User: The target is a bacterial MmcQ/YjbR family DNA-binding protein.

Target sequence: MTATKALTIDQLDTLCAALPGATRSIKWEVDLVWSVGGKMFVVYCTLGPERGRLSFKVDTDRFLELSDQPGMMAAPYMARAFWICVSEPERYASRTLAEHVRHSYTLVRSRLSKRMQASLPDA

Starting minibinder: SKLKRMILDIVHEMMRQIKIMLLGVEALLEAAGGKDKSLLRIKKTLEDMWEVLMLYVLAADDDDDDDN

Modelled complex:
Amino acid sequence: MTATKALTIDQLDTLCAALPGATRSIKWEVDLVWSVGGKMFVVYCTLGPERGRLSFKVDTDRFLELSDQPGMMAAPYMARAFWICVSEPERYASRTLAEHVRHSYTLVRSRLSKRMQASLPDA
Amino acid sequence: SKLKRMILDIVHEMMRQIKIMLLGVEALLEAAGGKDKSLLRIKKTLEDMWEVLMLYVLAADDDDDDDN
Repeated sequence: MTATKALTIDQLDTLCAALPGATRSIKWEVDLVWSVGGKMFVVYCTLGPERGRLSFKVDTDRFLELSDQPGMMAAPYMARAFWICVSEPERYASRTLAEHVRHSYTLVRSRLSKRMQASLPDA
Repeated sequence: SKLKRMILDIVHEMMRQIKIMLLGVEALLEAAGGKDKSLLRIKKTLEDMWEVLMLYVLAADDDDDDDN
């Protein structure tokens, strides 16, 4: 029986590769990052004491609520941009985390210039 | 612009090097039982540097006023 909690790297990659214009990179040696229009929308730590942690942008009016949920916190050093870090991803259904990632993509995409948005592939 | 991209590339490289140093310091702290005061101070200094650089990265994203 395969667990339906958290997101594996394969699940994250499958999800993000389907998002129009999303591109994959490794940043800061160990962080898997997906970006749209050159701007990050999800960060996944692949190694070290924070391995498995997933971070993404959220709506500004939900930031305090989400940062108070069990196993979630304001993303260290990224709280000014309203990023949440899921420090205990095993608490959350994979589908719930995927929804957060998709929403982060939408938020980041919506803030790109109109020219940049027009240059992205259609969904 | 090309200059903005070059600066941002340098910032990301600095952050990569700081992450490598943080991974090393965290391993040394684990070996020392987690309470070595000098290693904790080094870790804090690296984290502060990381924060400044991350704020720079995020400000570039939020303040991109290229008119397309």

Model: Every structure and binding outcome here is computed, not measured.

User: The first mutant has D64->W and N68->Q. Binder loop residue D64 forms a salt bridge with target K39, while N68 has no stable contact. Should I worry about binding?

Model: No, predicted binding hardly changes. W64 rests against target K39 and Q68 grazes target R115, so packing may offset the lost charge pair. The starting design remains the template, the best design so far.

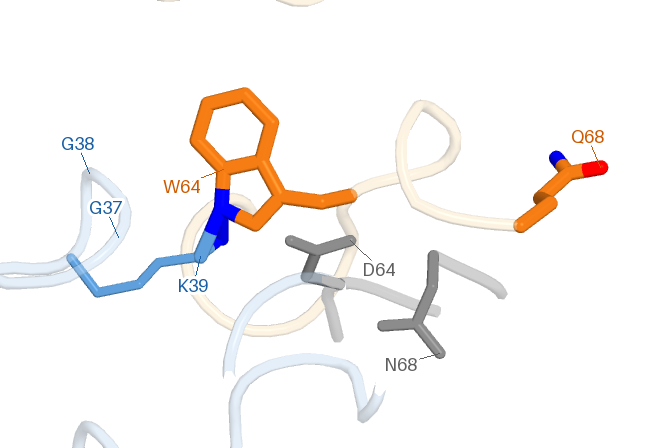
D64->W and N68->Q near target G37, G38 and K39, with the old binder overlaid on the new pose, old side chains gray, new ones orange and target residues blue. In every panel, a dashed line is a polar contact in that particular model; only those that persist from model to model count as bonds in the text.

User: R16, in binder helix 1, touches target W28 and pairs with target E29. Briefly, how does R16->F change binding?

Model: It erodes predicted binding. No reliable pose emerges, but phenylalanine cannot form the salt bridge, a likely cost.

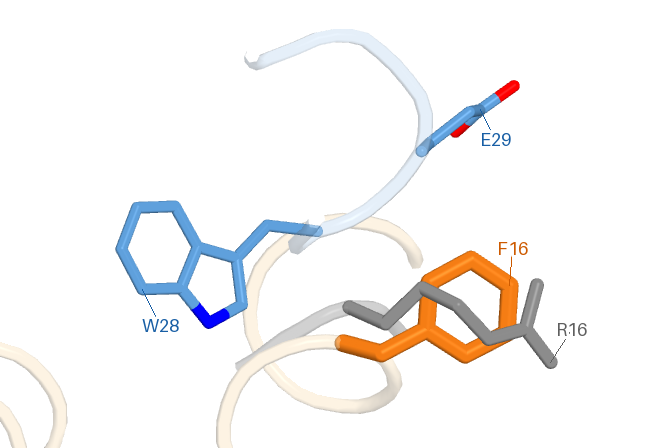
R16->F beside target W28 and E29.

User: In binder helix 2, E51 touches target Y77, while D61 meets target K39 through packing, a salt bridge and a backbone hydrogen bond. Do E51->Q and D61->Q favour binding?

Model: They strongly favour predicted binding, and this mutant becomes the template. Q61 gives up the salt bridge but keeps the other K39 contacts, and now touches target M40 and hydrogen-bonds to its backbone. Q51 lies against target A75, while target Y77 trades binder W50 and M54 for V52 and L55. Glutamine's reach and hydrogen-donating amide plausibly help at 61, though the two mutations are not separated here.

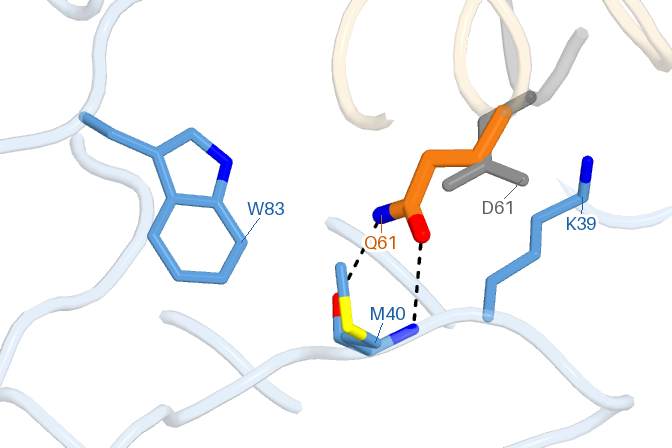
D61->Q beside target K39, M40 and W83.

User: Binder H12 packs against and hydrogen-bonds to target W28, and binder K19 touches target V30 and pairs with D31. Characterise the outcome of H12->Y with K19->F.

Model: Severely impaired binding is predicted, with no dependable pose. Losing the lysine's charge or crowding target W28 could be responsible.

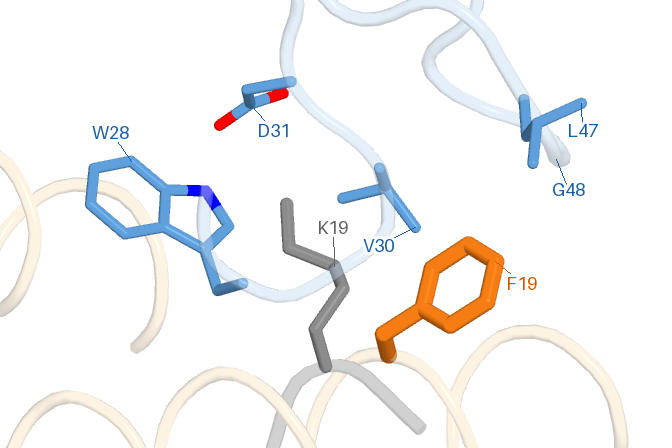
K19->F among target W28, V30, D31, L47 and G48.

User: Binder V52 touches target Y77, and Q61 holds target K39 and M40. Might V52->T with Q61->A wreck binding?

Model: Yes, binding is predicted to worsen greatly, and the binder's placement is uncertain. Threonine adds polarity to a packing contact and alanine removes the amide, so either could contribute.

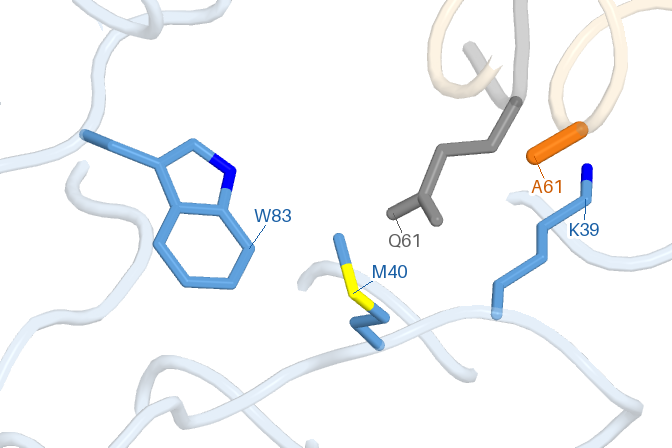
Q61->A, from the double mutant, near target K39, M40 and W83.

User: What does Q61->A do alone, at that same contact with target K39 and M40?

Model: It sharply erodes predicted binding, again without a trustworthy pose. This isolates the glutamine side chain as important, probably for its packing and its bond to the target's M40 backbone.

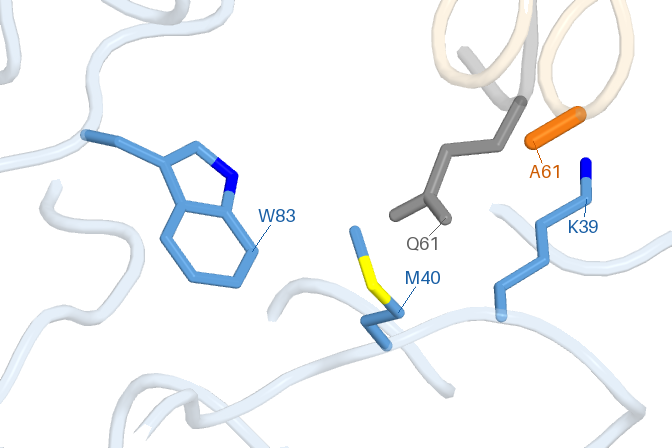
Q61->A alone, near target K39, M40 and W83.

User: Binder H12 and M15 both lie against target W28, with H12 also hydrogen-bonding to it. Do H12->W and M15->I favour or disfavour binding?

Model: They heavily disfavour it in the prediction. There is no reliable structure to inspect, but a larger ring and a branched side chain may fit poorly around target W28.

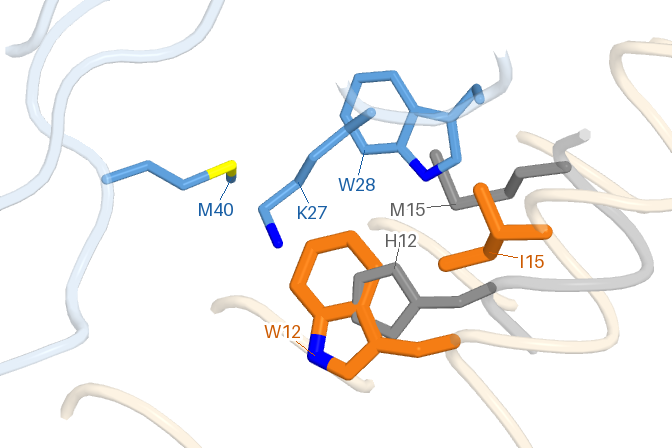
H12->W and M15->I near target K27, W28 and M40.

User: L55, in binder helix 2, touches target Y77. How would you characterise L55->D?

Model: Improved predicted binding, making this the template. D55 forms a salt bridge with target R80, which likely explains the gain, though the pose also shifts. Binder H12, K19 and W50 pick up target K27, W28 and Y77 respectively, and binder E47 moves away from the like-charged target E50. Binder E26 and V52 lose their packing.

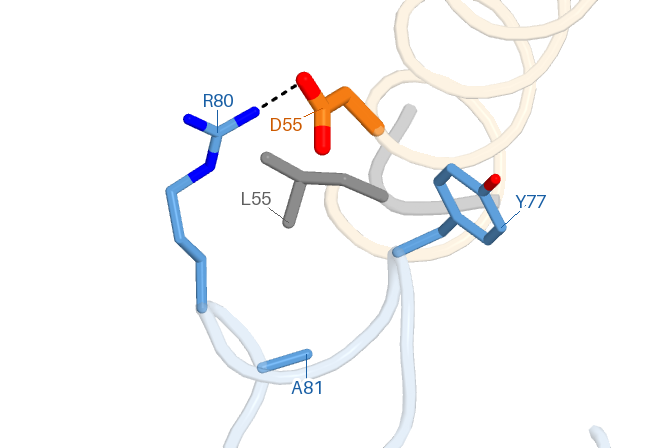
L55->D beside target Y77, R80 and A81.

User: In the binder's tail, the D63 backbone hydrogen-bonds to target K39, and D64 now pairs with target R111. Should I be worried about D63->A with D64->Y?

Model: No, they are expected to enhance binding, and both join the template. A63 keeps the backbone bond, and Y64 lies against target R111. Ring packing or thinning the tail's crowded negative charge may help, but neither mutation can take sole credit.

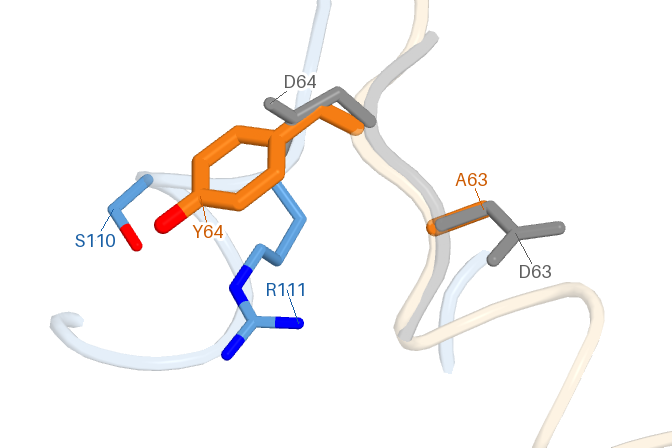
D63->A and D64->Y near target S110 and R111.

User: Binder A63 reaches target K39 through its backbone. Explain how A63->L changes binding.

Model: It leaves predicted binding about as it is, so the template keeps alanine. The backbone bond persists, and binder L58 gains contact with target W83. A main-chain contact probably asks little of the side chain.

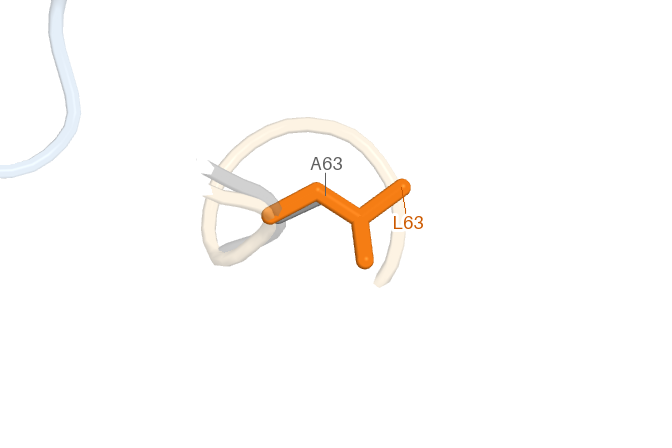
A63->L, with no target residue near enough to draw.

User: Binder D55 pairs with target R80. Binder D67 hydrogen-bonds to target S113 and the backbone of K114 and R115, and also packs against R115. Do D55->F and D67->E favour binding?

Model: They disfavour modelled binding. F55 trades the salt bridge for packing against target Y77, R80 and A81, E67 finds no lasting contact, and several contact changes seen with L55->D reverse. Glutamate may be too long for aspartate's hydrogen-bond network, though either mutation could cause the decline.

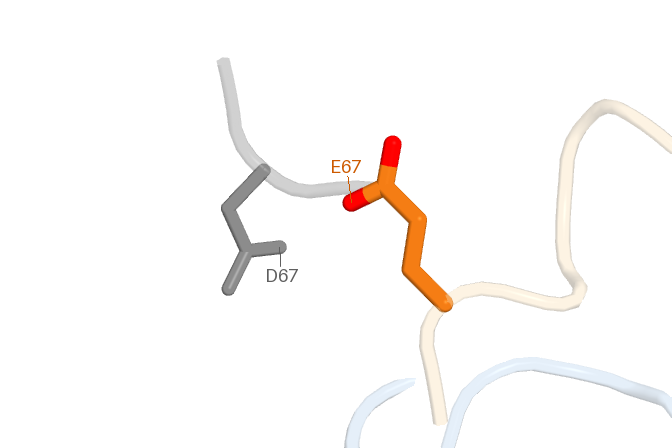
D67->E with the old binder overlaid on the new pose and no target residue near enough to draw.

User: Binder Q61 engages target K39 and M40, while D66 only brushes target S113. Characterise the outcome of Q61->D with D66->S.

Model: Greatly impaired binding is predicted. D61 retains only packing against target K39, S66 has no steady partner, and binder A63 loses its backbone bond. Binder K19 also loses its packing. The likelier cause is aspartate, which is shorter than glutamine and lacks its hydrogen-bond donor.

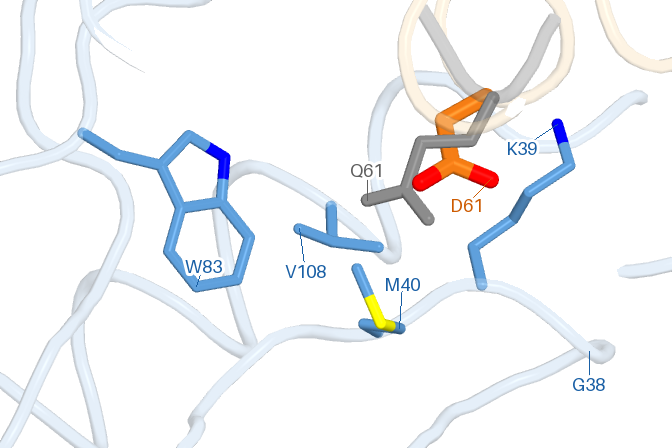
Q61->D among target G38, K39, M40, W83 and V108.

User: Beside binder Q61's contact with target K39 and M40, binder D62 pairs with target K57 and makes a backbone bond to target R111. Could Q61->N with D62->F wreck binding?

Model: Yes, predicted binding falls steeply. Yet N61 keeps glutamine's contacts, and F62 keeps the backbone bond while touching target K57, A81, W83, V108 and R111. The added packing may not repay the lost salt bridge and binder D67's loosened hold on target S113 and R115.

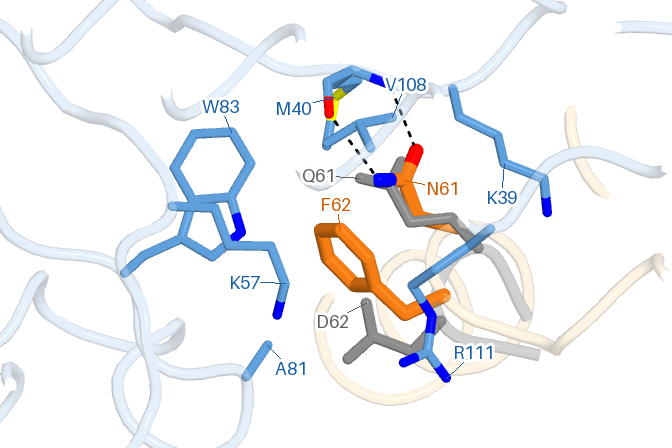
Q61->N and D62->F among target K39, M40, K57, W83 and R111.

User: Binder L23 skims target V30, G48 and P49, and binder L58 sits against target M78 and A81. How do L23->V and L58->P change binding?

Model: They badly erode predicted binding and leave no credible pose. Proline probably distorts helix 2 while removing leucine's packing, although V23 may contribute.

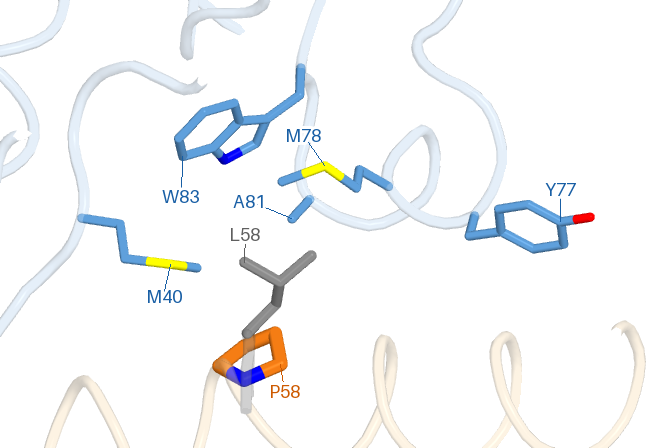
L58->P overlaid on the template's pose, near target M40, Y77, M78, A81 and W83.

User: Binder Y64 rests on target R111, and D66 grazes target S113. Do Y64->T and D66->T favour or disfavour binding?

Model: Neither, by prediction, so the template stands. T64 packs against and hydrogen-bonds to target R111, while T66 stays at the fringe. An aromatic ring seems unnecessary at 64.

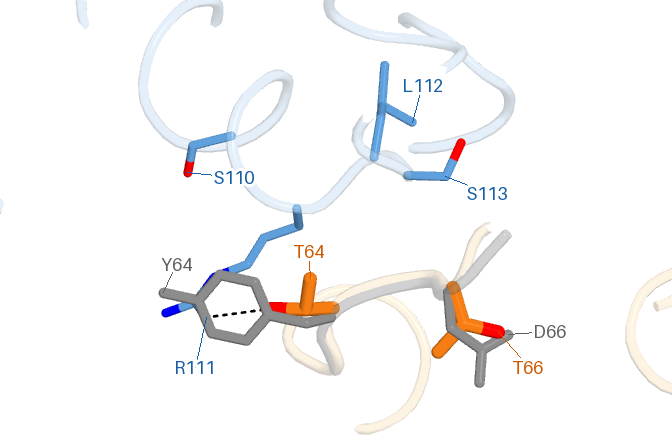
Y64->T and D66->T near target S110, R111, L112 and S113.

User: With binder Q61 on target K39 and M40, and Y64 on target R111, how would you characterise Q61->E with Y64->D?

Model: Impaired predicted binding. E61 keeps the same modelled contacts, but D64 has no stable partner, and binder D65 loses its links to target K39, R111 and L112. Extra negative charge may unsettle the already acidic tail.

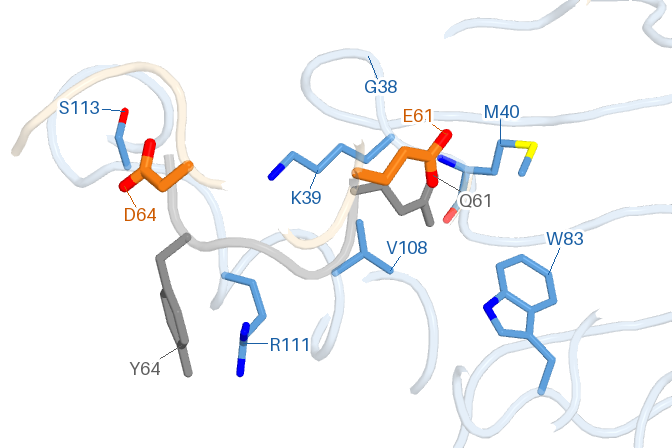
Q61->E and Y64->D near target K39, M40, W83, R111 and S113.

User: Binder L23 only lightly meets target V30, G48 and P49. Should I worry that L23->W spoils binding?

Model: No, predicted binding stays about level, and the template is unchanged. W23 settles against target E29 and V30, while binder K19 loses its packing on target W28 and V30. The gains and losses may cancel.

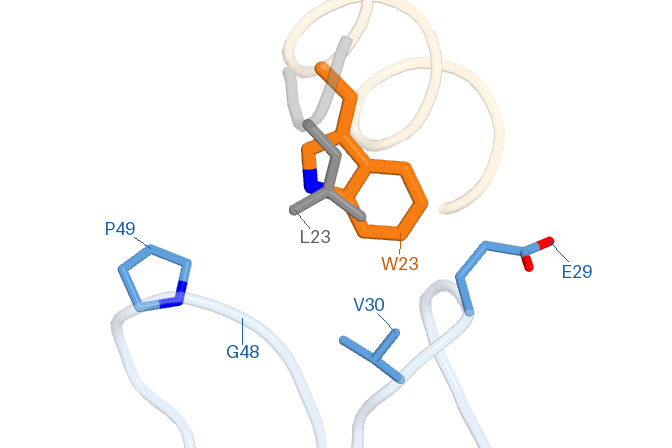
L23->W beside target E29, V30, G48 and P49.

User: Which design is best overall?

Model: The template carrying E51->Q, L55->D, D61->Q, D63->A and D64->Y, which has a confidently modelled interface and is predicted to bind far better than the start.

Its sequence: SKLKRMILDIVHEMMRQIKIMLLGVEALLEAAGGKDKSLLRIKKTLEDMWQVLMDYVLAAQDAYDDDN

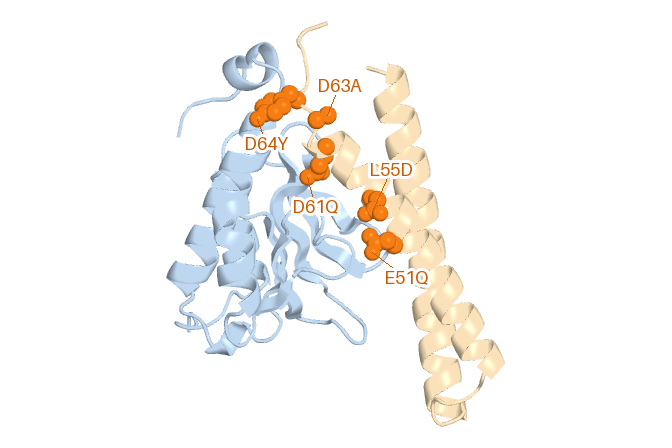
The whole final complex, with the target pale blue, the binder pale orange and side chains that differ from the start as orange spheres.

User: What does this target want from a binder?

Model: The predictions most clearly favour glutamine at binder position 61, reaching target K39 and the M40 backbone. Alanine there is very costly, and mutants with aspartate, asparagine or glutamate also fall behind, though each carries a second mutation.

On helix 1, they favour H12 and M15 around target W28, with positive R16 and K19 facing target E29 and D31. On helix 2, hydrophobic W50, M54 and L58 cover target W28, Y77, M78 and A81, Q51 bonds to the target's Y77 backbone, and negative D55 and D62 meet target R80 and K57. In the tail, they favour tyrosine or threonine at 64 against target R111, D65 pairing with target K39, and a short aspartate at 67 beside target S113 to R115. Several of these preferences rest on paired mutations or contacts alone.

Binder positions 23, 63 and 66 appear more tolerant. The predictions argue against replacing the salt bridges at 16, 19, 55 and 62 with aromatic rings, enlarging H12, putting proline in helix 2, or making 61 and 64 acidic.